# An antibody Fv against nitrogen regulatory protein PII

Let us begin with the surface our antibody covers. It is a mostly helical stretch of nitrogen regulatory protein PII from Saprospira, where nonpolar side chains lead on to an acidic helix end, a short loop and the beginning of a strand.

Here is the target: MNIVKSVKIEVILESIQVERFIEMLEEAGAHGYTLFGNISGKGQNGMLDHNCRAKIFANSYLFTICSEEVAQNILPQIALFLEDCSGSCFTSEVNHLKL

And here is the starting antibody: VH: QVQLQQSGAELVKPGASVKLSCKASGYTSTGRRSYWVKQRPGQGLEWIGEIYHGNGETNFNEKFKSKATLTVDKSSSTAYMQLSSLTSEDSAVYYCTRLSPSGYWGQGTLVTVSA VL: DIQMTQSPASLSVSVGETVTITCRASENINNYIAWYQQKQGKSPQLLVYAASVLADGVPSRFSGSGSGTQYSLKINSLQSEDFGSYYCQHYKTPNLTFGGGTKLEIK

H: marks the heavy chain and L: the light chain, while target residues carry no prefix. Numbering runs sequentially along each chain, without a standard antibody scheme. Every structure and outcome you will meet is computed, and none has been measured. We compare each variant with the baseline, the best design so far.

## Lysine in place of H:Arg32

With lysine at this CDR-H1 position, predicted affinity goes down. The arginine rests against Glu83, shares a backbone hydrogen bond with it, and also bonds to the backbone of Gly87. The variant has no reliable pose. Lysine keeps the charge, so we may be missing arginine's reach and its flat, hydrogen-bonding tip.

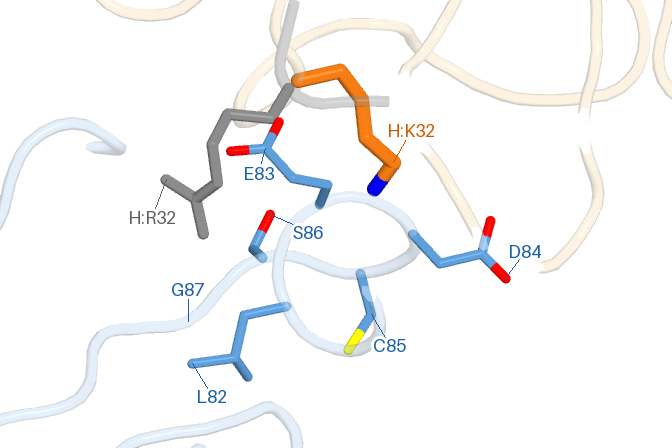
Lysine in place of H:Arg32 near Glu83 and Gly87, with the old side chain gray, the new one orange and target residues blue. Throughout, dashed lines are the polar contacts of just the one model drawn; the description keeps to bonds found in a majority of the models.

## Threonine in place of H:Ser100, tryptophan in place of L:Tyr49

Owing to this pair of changes, the modelled complex weakens sharply. The CDR-H3 serine only brushes Leu80 and Asp84, while the framework tyrosine lies against Gln77 and Leu80. No convincing pose emerges. Tryptophan's larger ring might crowd the helix, but this variant cannot separate the two changes.

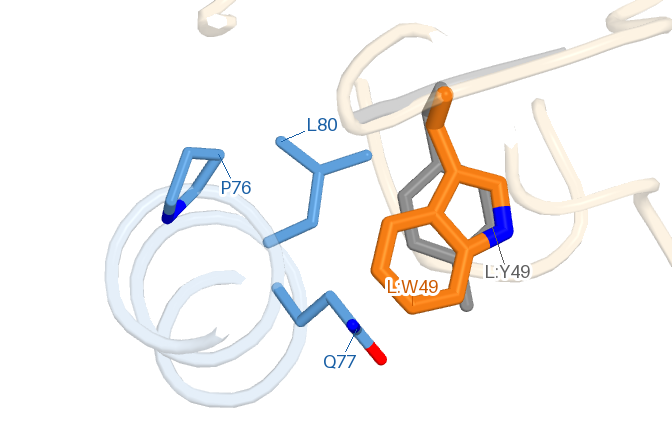
Tryptophan in place of L:Tyr49, laid onto the earlier pose beside Pro76, Gln77 and Leu80.

## Glutamine in place of H:Arg32

The glutamine variant is predicted to bind far less tightly than the baseline. Glutamine can donate hydrogen bonds, but it is shorter and neutral, and the antibody cannot be placed with confidence. Spanning Glu83 and Gly87 plausibly takes both length and positive charge.

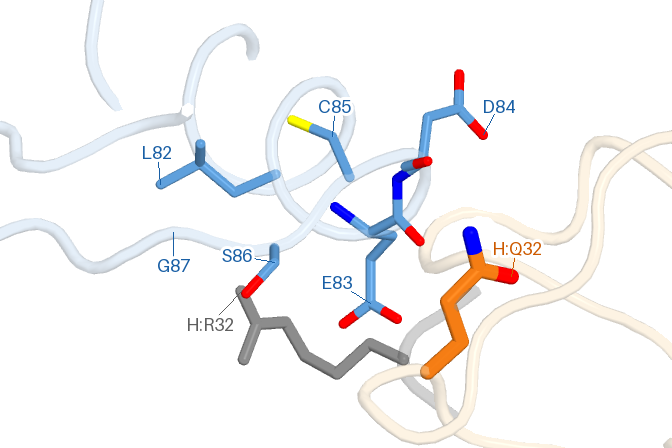
Glutamine in place of H:Arg32, overlaid on the earlier pose along Leu82 through Gly87.

## Histidine in place of H:Arg32, phenylalanine in place of H:Leu99

With these two changes, expected affinity falls steeply. Histidine offers a short, mostly neutral ring where arginine reaches Gly87, and phenylalanine adds bulk where the CDR-H3 leucine meets Leu80. The pose is uncertain, and either change could be responsible.

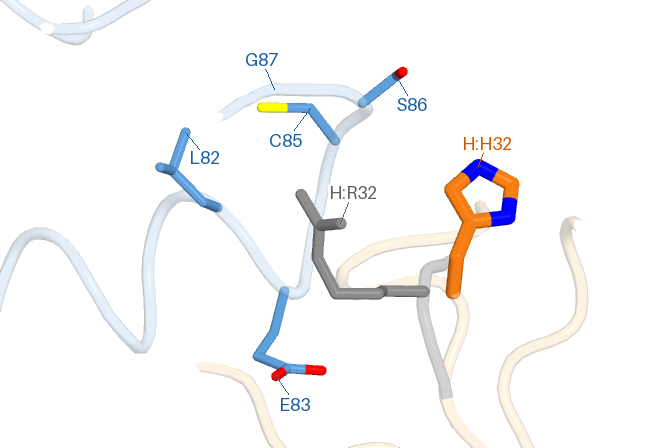
Histidine in place of H:Arg32, overlaid on the earlier pose near Glu83 and Gly87.

## Valine in place of H:Leu99

On account of this change alone, the computed complex becomes much weaker. We trade the leucine lying against Leu80 for a shorter residue that branches nearer its backbone, and get no dependable pose. Being hydrophobic is apparently not enough, and leucine's shape probably matters too.

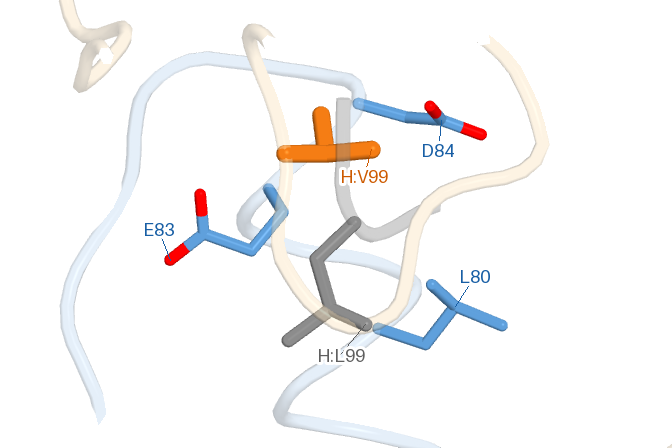
Valine in place of H:Leu99, with Leu80, Glu83 and Asp84.

## Phenylalanine in place of L:Tyr32

This CDR-L1 variant is predicted to bind more tightly than the baseline. Both rings sit against Leu75, Pro76 and Ala79, so the contacts alone do not explain the gain. Those neighbours are all nonpolar, however, and removing the hydroxyl may spare the cost of burying it. We carry L:Phe32 forward.

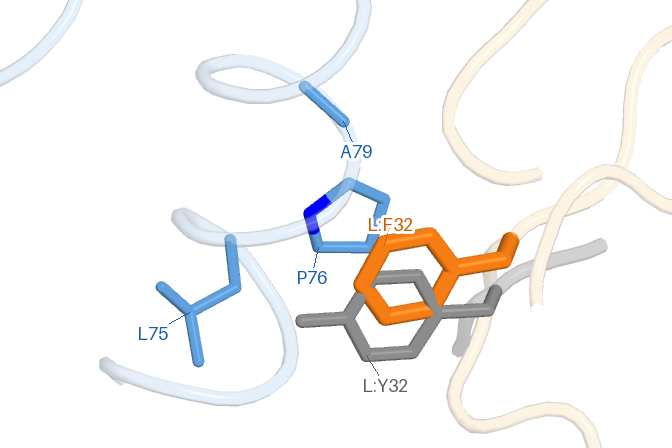
Phenylalanine in place of L:Tyr32, beside Leu75, Pro76 and Ala79.

## Methionine in place of H:Ser100

With methionine here, predicted affinity drops a long way. In our new baseline the serine hydrogen-bonds to Asp84, whereas methionine merely grazes Glu83. H:Tyr52 gains a hydrogen bond to Asn45, but H:Pro101 loses Phe81 and L:Tyr91 loses Ala79. The long side chain seems to shift the antibody on the helix.

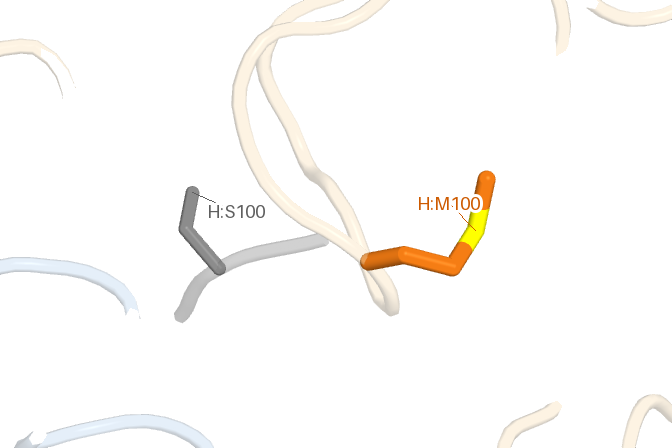
Methionine in place of H:Ser100, with the old binder laid onto the new pose and no target residue near enough to draw.

## Tyrosine in place of L:Asn31

Owing to the tyrosine, the modelled complex weakens greatly. This CDR-L1 asparagine makes only glancing contact with Gln72, Asn73 and Pro76, yet the variant has no trustworthy pose. A light touch need not mean there is room for a large ring.

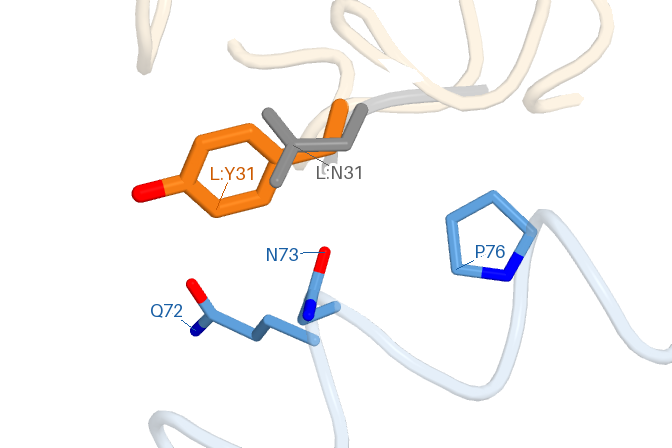
Tyrosine in place of L:Asn31, laid onto the earlier pose near Gln72, Asn73 and Pro76.

## Alanine in place of H:Gly31, threonine in place of H:Ser100

This variant is expected to bind more tightly than the baseline. In CDR-H1, glycine's faint contact with Ser86 becomes alanine's faint contact with Glu83. Threonine replaces serine's hydrogen bond to Asp84 with packing against Glu83 and Asp84, and L:Asn31 gains a hydrogen bond to the Gln72 backbone.

The added methyl groups may improve the fit, though we cannot credit either separately. Since threonine is tolerated here, its earlier partner, tryptophan at L:49, looks the likelier cause of that loss. Both new changes join the baseline.

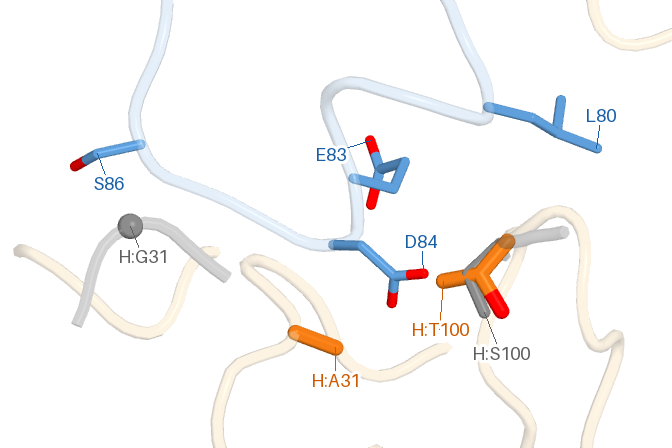
Threonine in place of H:Ser100 and alanine in place of H:Gly31, with Leu80, Glu83, Asp84 and Ser86.

## Aspartate in place of H:Ala31, proline in place of H:Thr100

With this pair, computed affinity goes far down, and no clear pose remains. Aspartate brings negative charge to a position that skims Glu83. Proline removes the threonine nestled against Glu83 and Asp84 and constrains the loop. Repulsion, distortion or both could be at work.

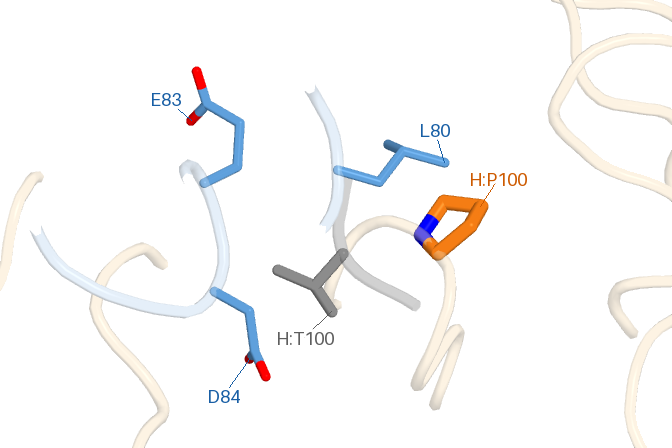
Proline in place of H:Thr100, with Leu80, Glu83 and Asp84.

## Leucine in place of L:Phe32

The leucine leaves the predicted complex much weaker. Phenylalanine covers Leu75, Pro76 and Ala79, and without it the placement is uncertain. Leucine is also nonpolar, so this patch probably needs the broad, flat face that tyrosine and phenylalanine share.

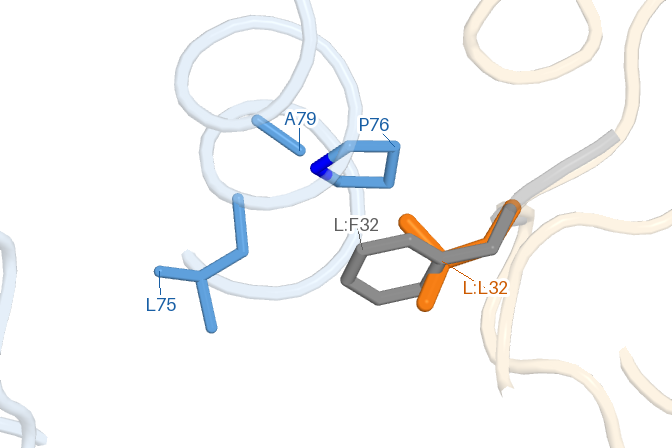
Leucine in place of L:Phe32, overlaid on the earlier pose at Leu75, Pro76 and Ala79.

## Proline in place of L:Phe32

The proline variant is predicted to bind far less tightly than the baseline, and it too lacks a reliable pose. Proline's small ring is unlikely to cover the same patch and may bend CDR-L1. That fits a preference for an aromatic side chain.

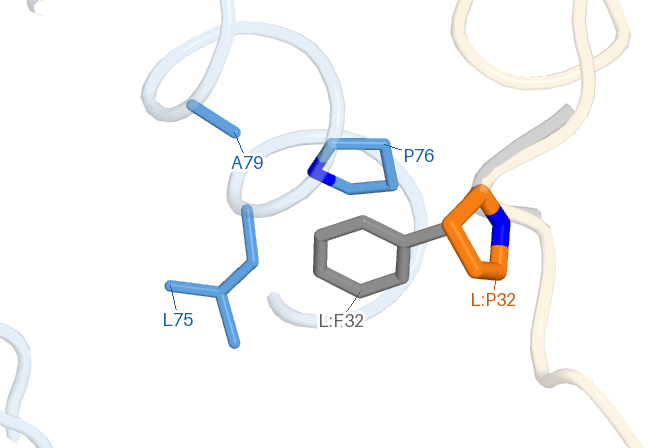
Proline in place of L:Phe32, overlaid on the earlier pose at Leu75, Pro76 and Ala79.

## Histidine in place of H:Arg32, methionine in place of L:Tyr91

With these together, expected affinity falls sharply. The arginine now bonds to the Leu82 backbone as well as to Glu83 and Gly87. The CDR-L3 tyrosine lies against Pro76 and Leu80 and hydrogen-bonds to the Pro76 backbone, which methionine's side chain is poorly equipped to do. We get no credible pose and cannot divide the blame.

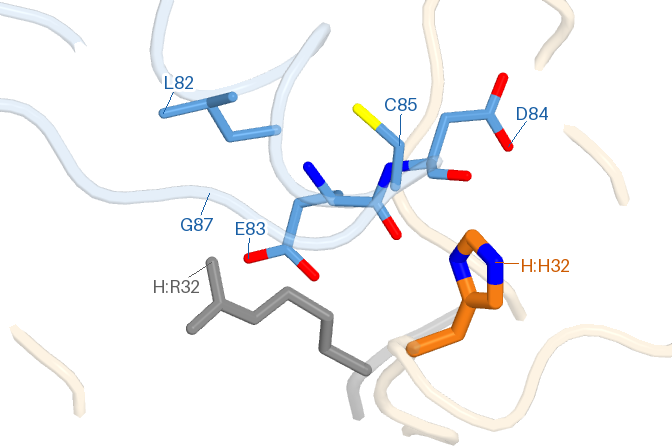
Histidine in place of H:Arg32, with Leu82, Glu83, Asp84, Cys85 and Gly87.

## Methionine in place of H:Pro101

Owing to this CDR-H3 change, the modelled complex strengthens. Proline touches Leu80 and Phe81, and methionine keeps both while extending to Met24. Elsewhere, H:Ser29 gains a hydrogen bond to the Asp84 backbone. Greater hydrophobic coverage may help, as may freeing the loop from proline's constraint. H:Met101 enters the baseline.

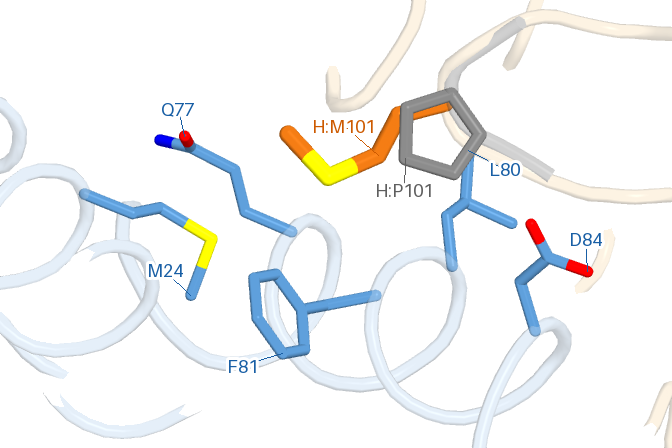
Methionine in place of H:Pro101, with Met24, Gln77, Leu80, Phe81 and Asp84.

## Threonine in place of both H:Tyr52 and H:Met101

This variant is predicted to bind about as tightly as the baseline. Neither residue at H:52, in CDR-H2, has a lasting target contact. Threonine at H:101 keeps Leu80 but gives up Met24 and Phe81. L:Tyr49 also loses Gln77, while H:Arg32 gains a hydrogen bond to the Cys85 backbone.

That bond may compensate, or replacing proline may matter more than reaching Met24. The paired changes leave this open, and we keep the baseline.

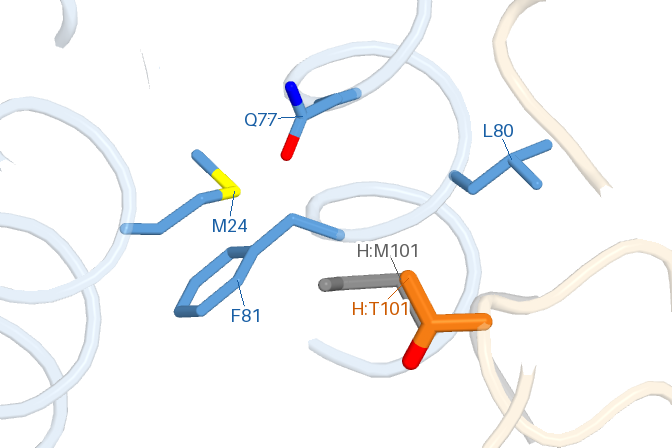
Threonine in place of H:Met101, with Met24, Gln77, Leu80 and Phe81.

## Aspartate in place of H:Ser29, histidine in place of L:Tyr91

With these changes, predicted affinity goes down. The CDR-H1 serine bonds to the Asp84 backbone and rests on Cys85, while aspartate holds no stable contact, perhaps repelled by the acidic surface. Histidine keeps Leu80 but loses tyrosine's packing and hydrogen bond at Pro76. H:Arg32 also loses its bond to Gly87. Both changes could contribute.

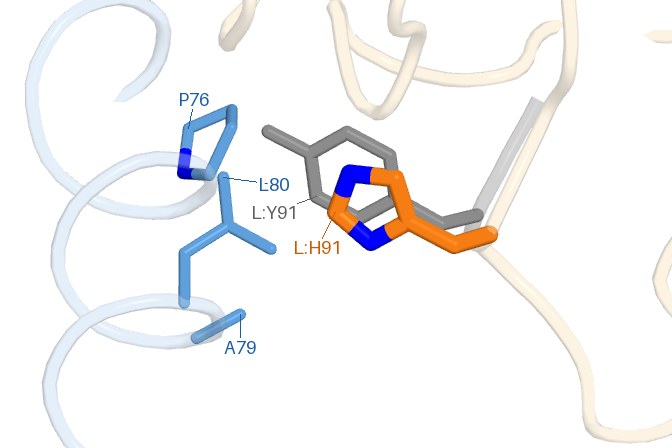
Histidine in place of L:Tyr91, with Pro76, Ala79 and Leu80.

## Aspartate in place of H:Thr100

Because of the aspartate, the computed complex weakens greatly. Threonine sits against Asp84, and the variant finds no dependable pose. Placing one carboxylate beside another, with Glu83 nearby, probably causes repulsion.

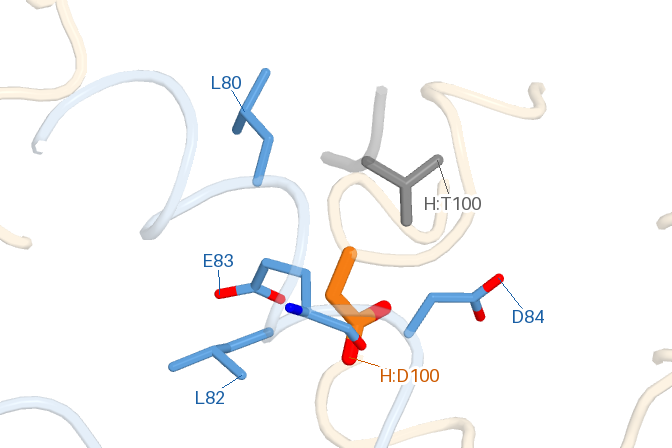
Aspartate in place of H:Thr100, laid onto the earlier pose near Leu80, Glu83 and Asp84.

## Leucine in place of L:Ala50

This CDR-L2 variant is expected to bind far less tightly than the baseline. Alanine's methyl group meets Pro76, and with leucine the pose becomes uncertain. The helix likely lies too close to admit a bigger side chain.

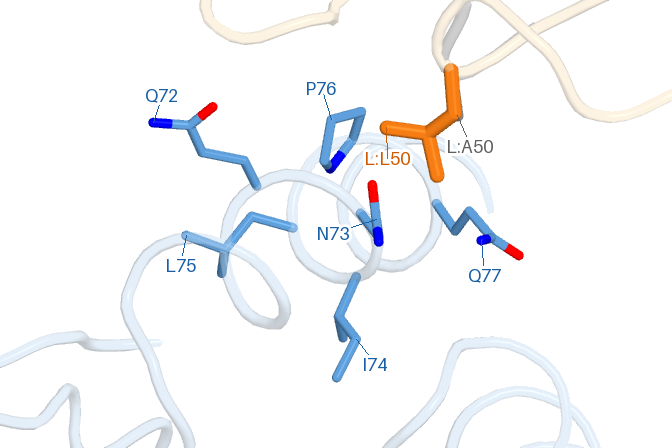
Leucine in place of L:Ala50, laid onto the earlier pose along Gln72 through Gln77.

## What this target wants from a binder

Our best design combines L:Phe32, H:Ala31, H:Thr100 and H:Met101. It has a confidently modelled interface and is predicted to bind far better than the starting antibody.

Here is its sequence: VH: QVQLQQSGAELVKPGASVKLSCKASGYTSTARRSYWVKQRPGQGLEWIGEIYHGNGETNFNEKFKSKATLTVDKSSSTAYMQLSSLTSEDSAVYYCTRLTMSGYWGQGTLVTVSA VL: DIQMTQSPASLSVSVGETVTITCRASENINNFIAWYQQKQGKSPQLLVYAASVLADGVPSRFSGSGSGTQYSLKINSLQSEDFGSYYCQHYKTPNLTFGGGTKLEIK

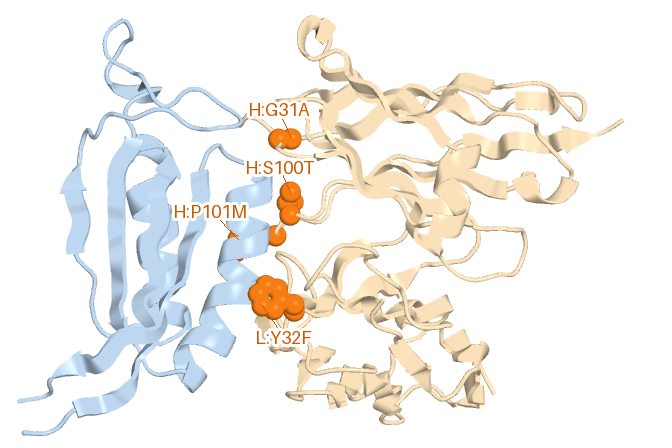
The whole final complex, with the target pale blue, the binder pale orange and side chains that differ from the start as orange spheres.

Along the helix, the predictions favor closely fitted nonpolar surfaces: phenylalanine at L:32 over Leu75 and Pro76, a small alanine at L:50, and leucine at H:99 against Leu80. L:Tyr49 and L:Tyr91 also cover Leu80, though their replacements are only tried alongside other changes. Methionine is favored over proline at H:101, but its reach to Met24 may be dispensable.

At the acidic end, they favor arginine at H:32 for the exposed backbone and a small, neutral residue with a hydroxyl at H:100. Glu83 also takes a salt bridge from H:Arg33 and a hydrogen bond from H:Tyr35, neither tested by a change. H:Ser29 and L:Asn31 add backbone hydrogen bonds at opposite ends of the site.

Finally, the predictions argue against negative charge near Glu83 and Asp84, against extra bulk at L:31, L:50 or H:100, and against giving up the aromatic ring at L:32, the leucine at H:99 or the arginine at H:32.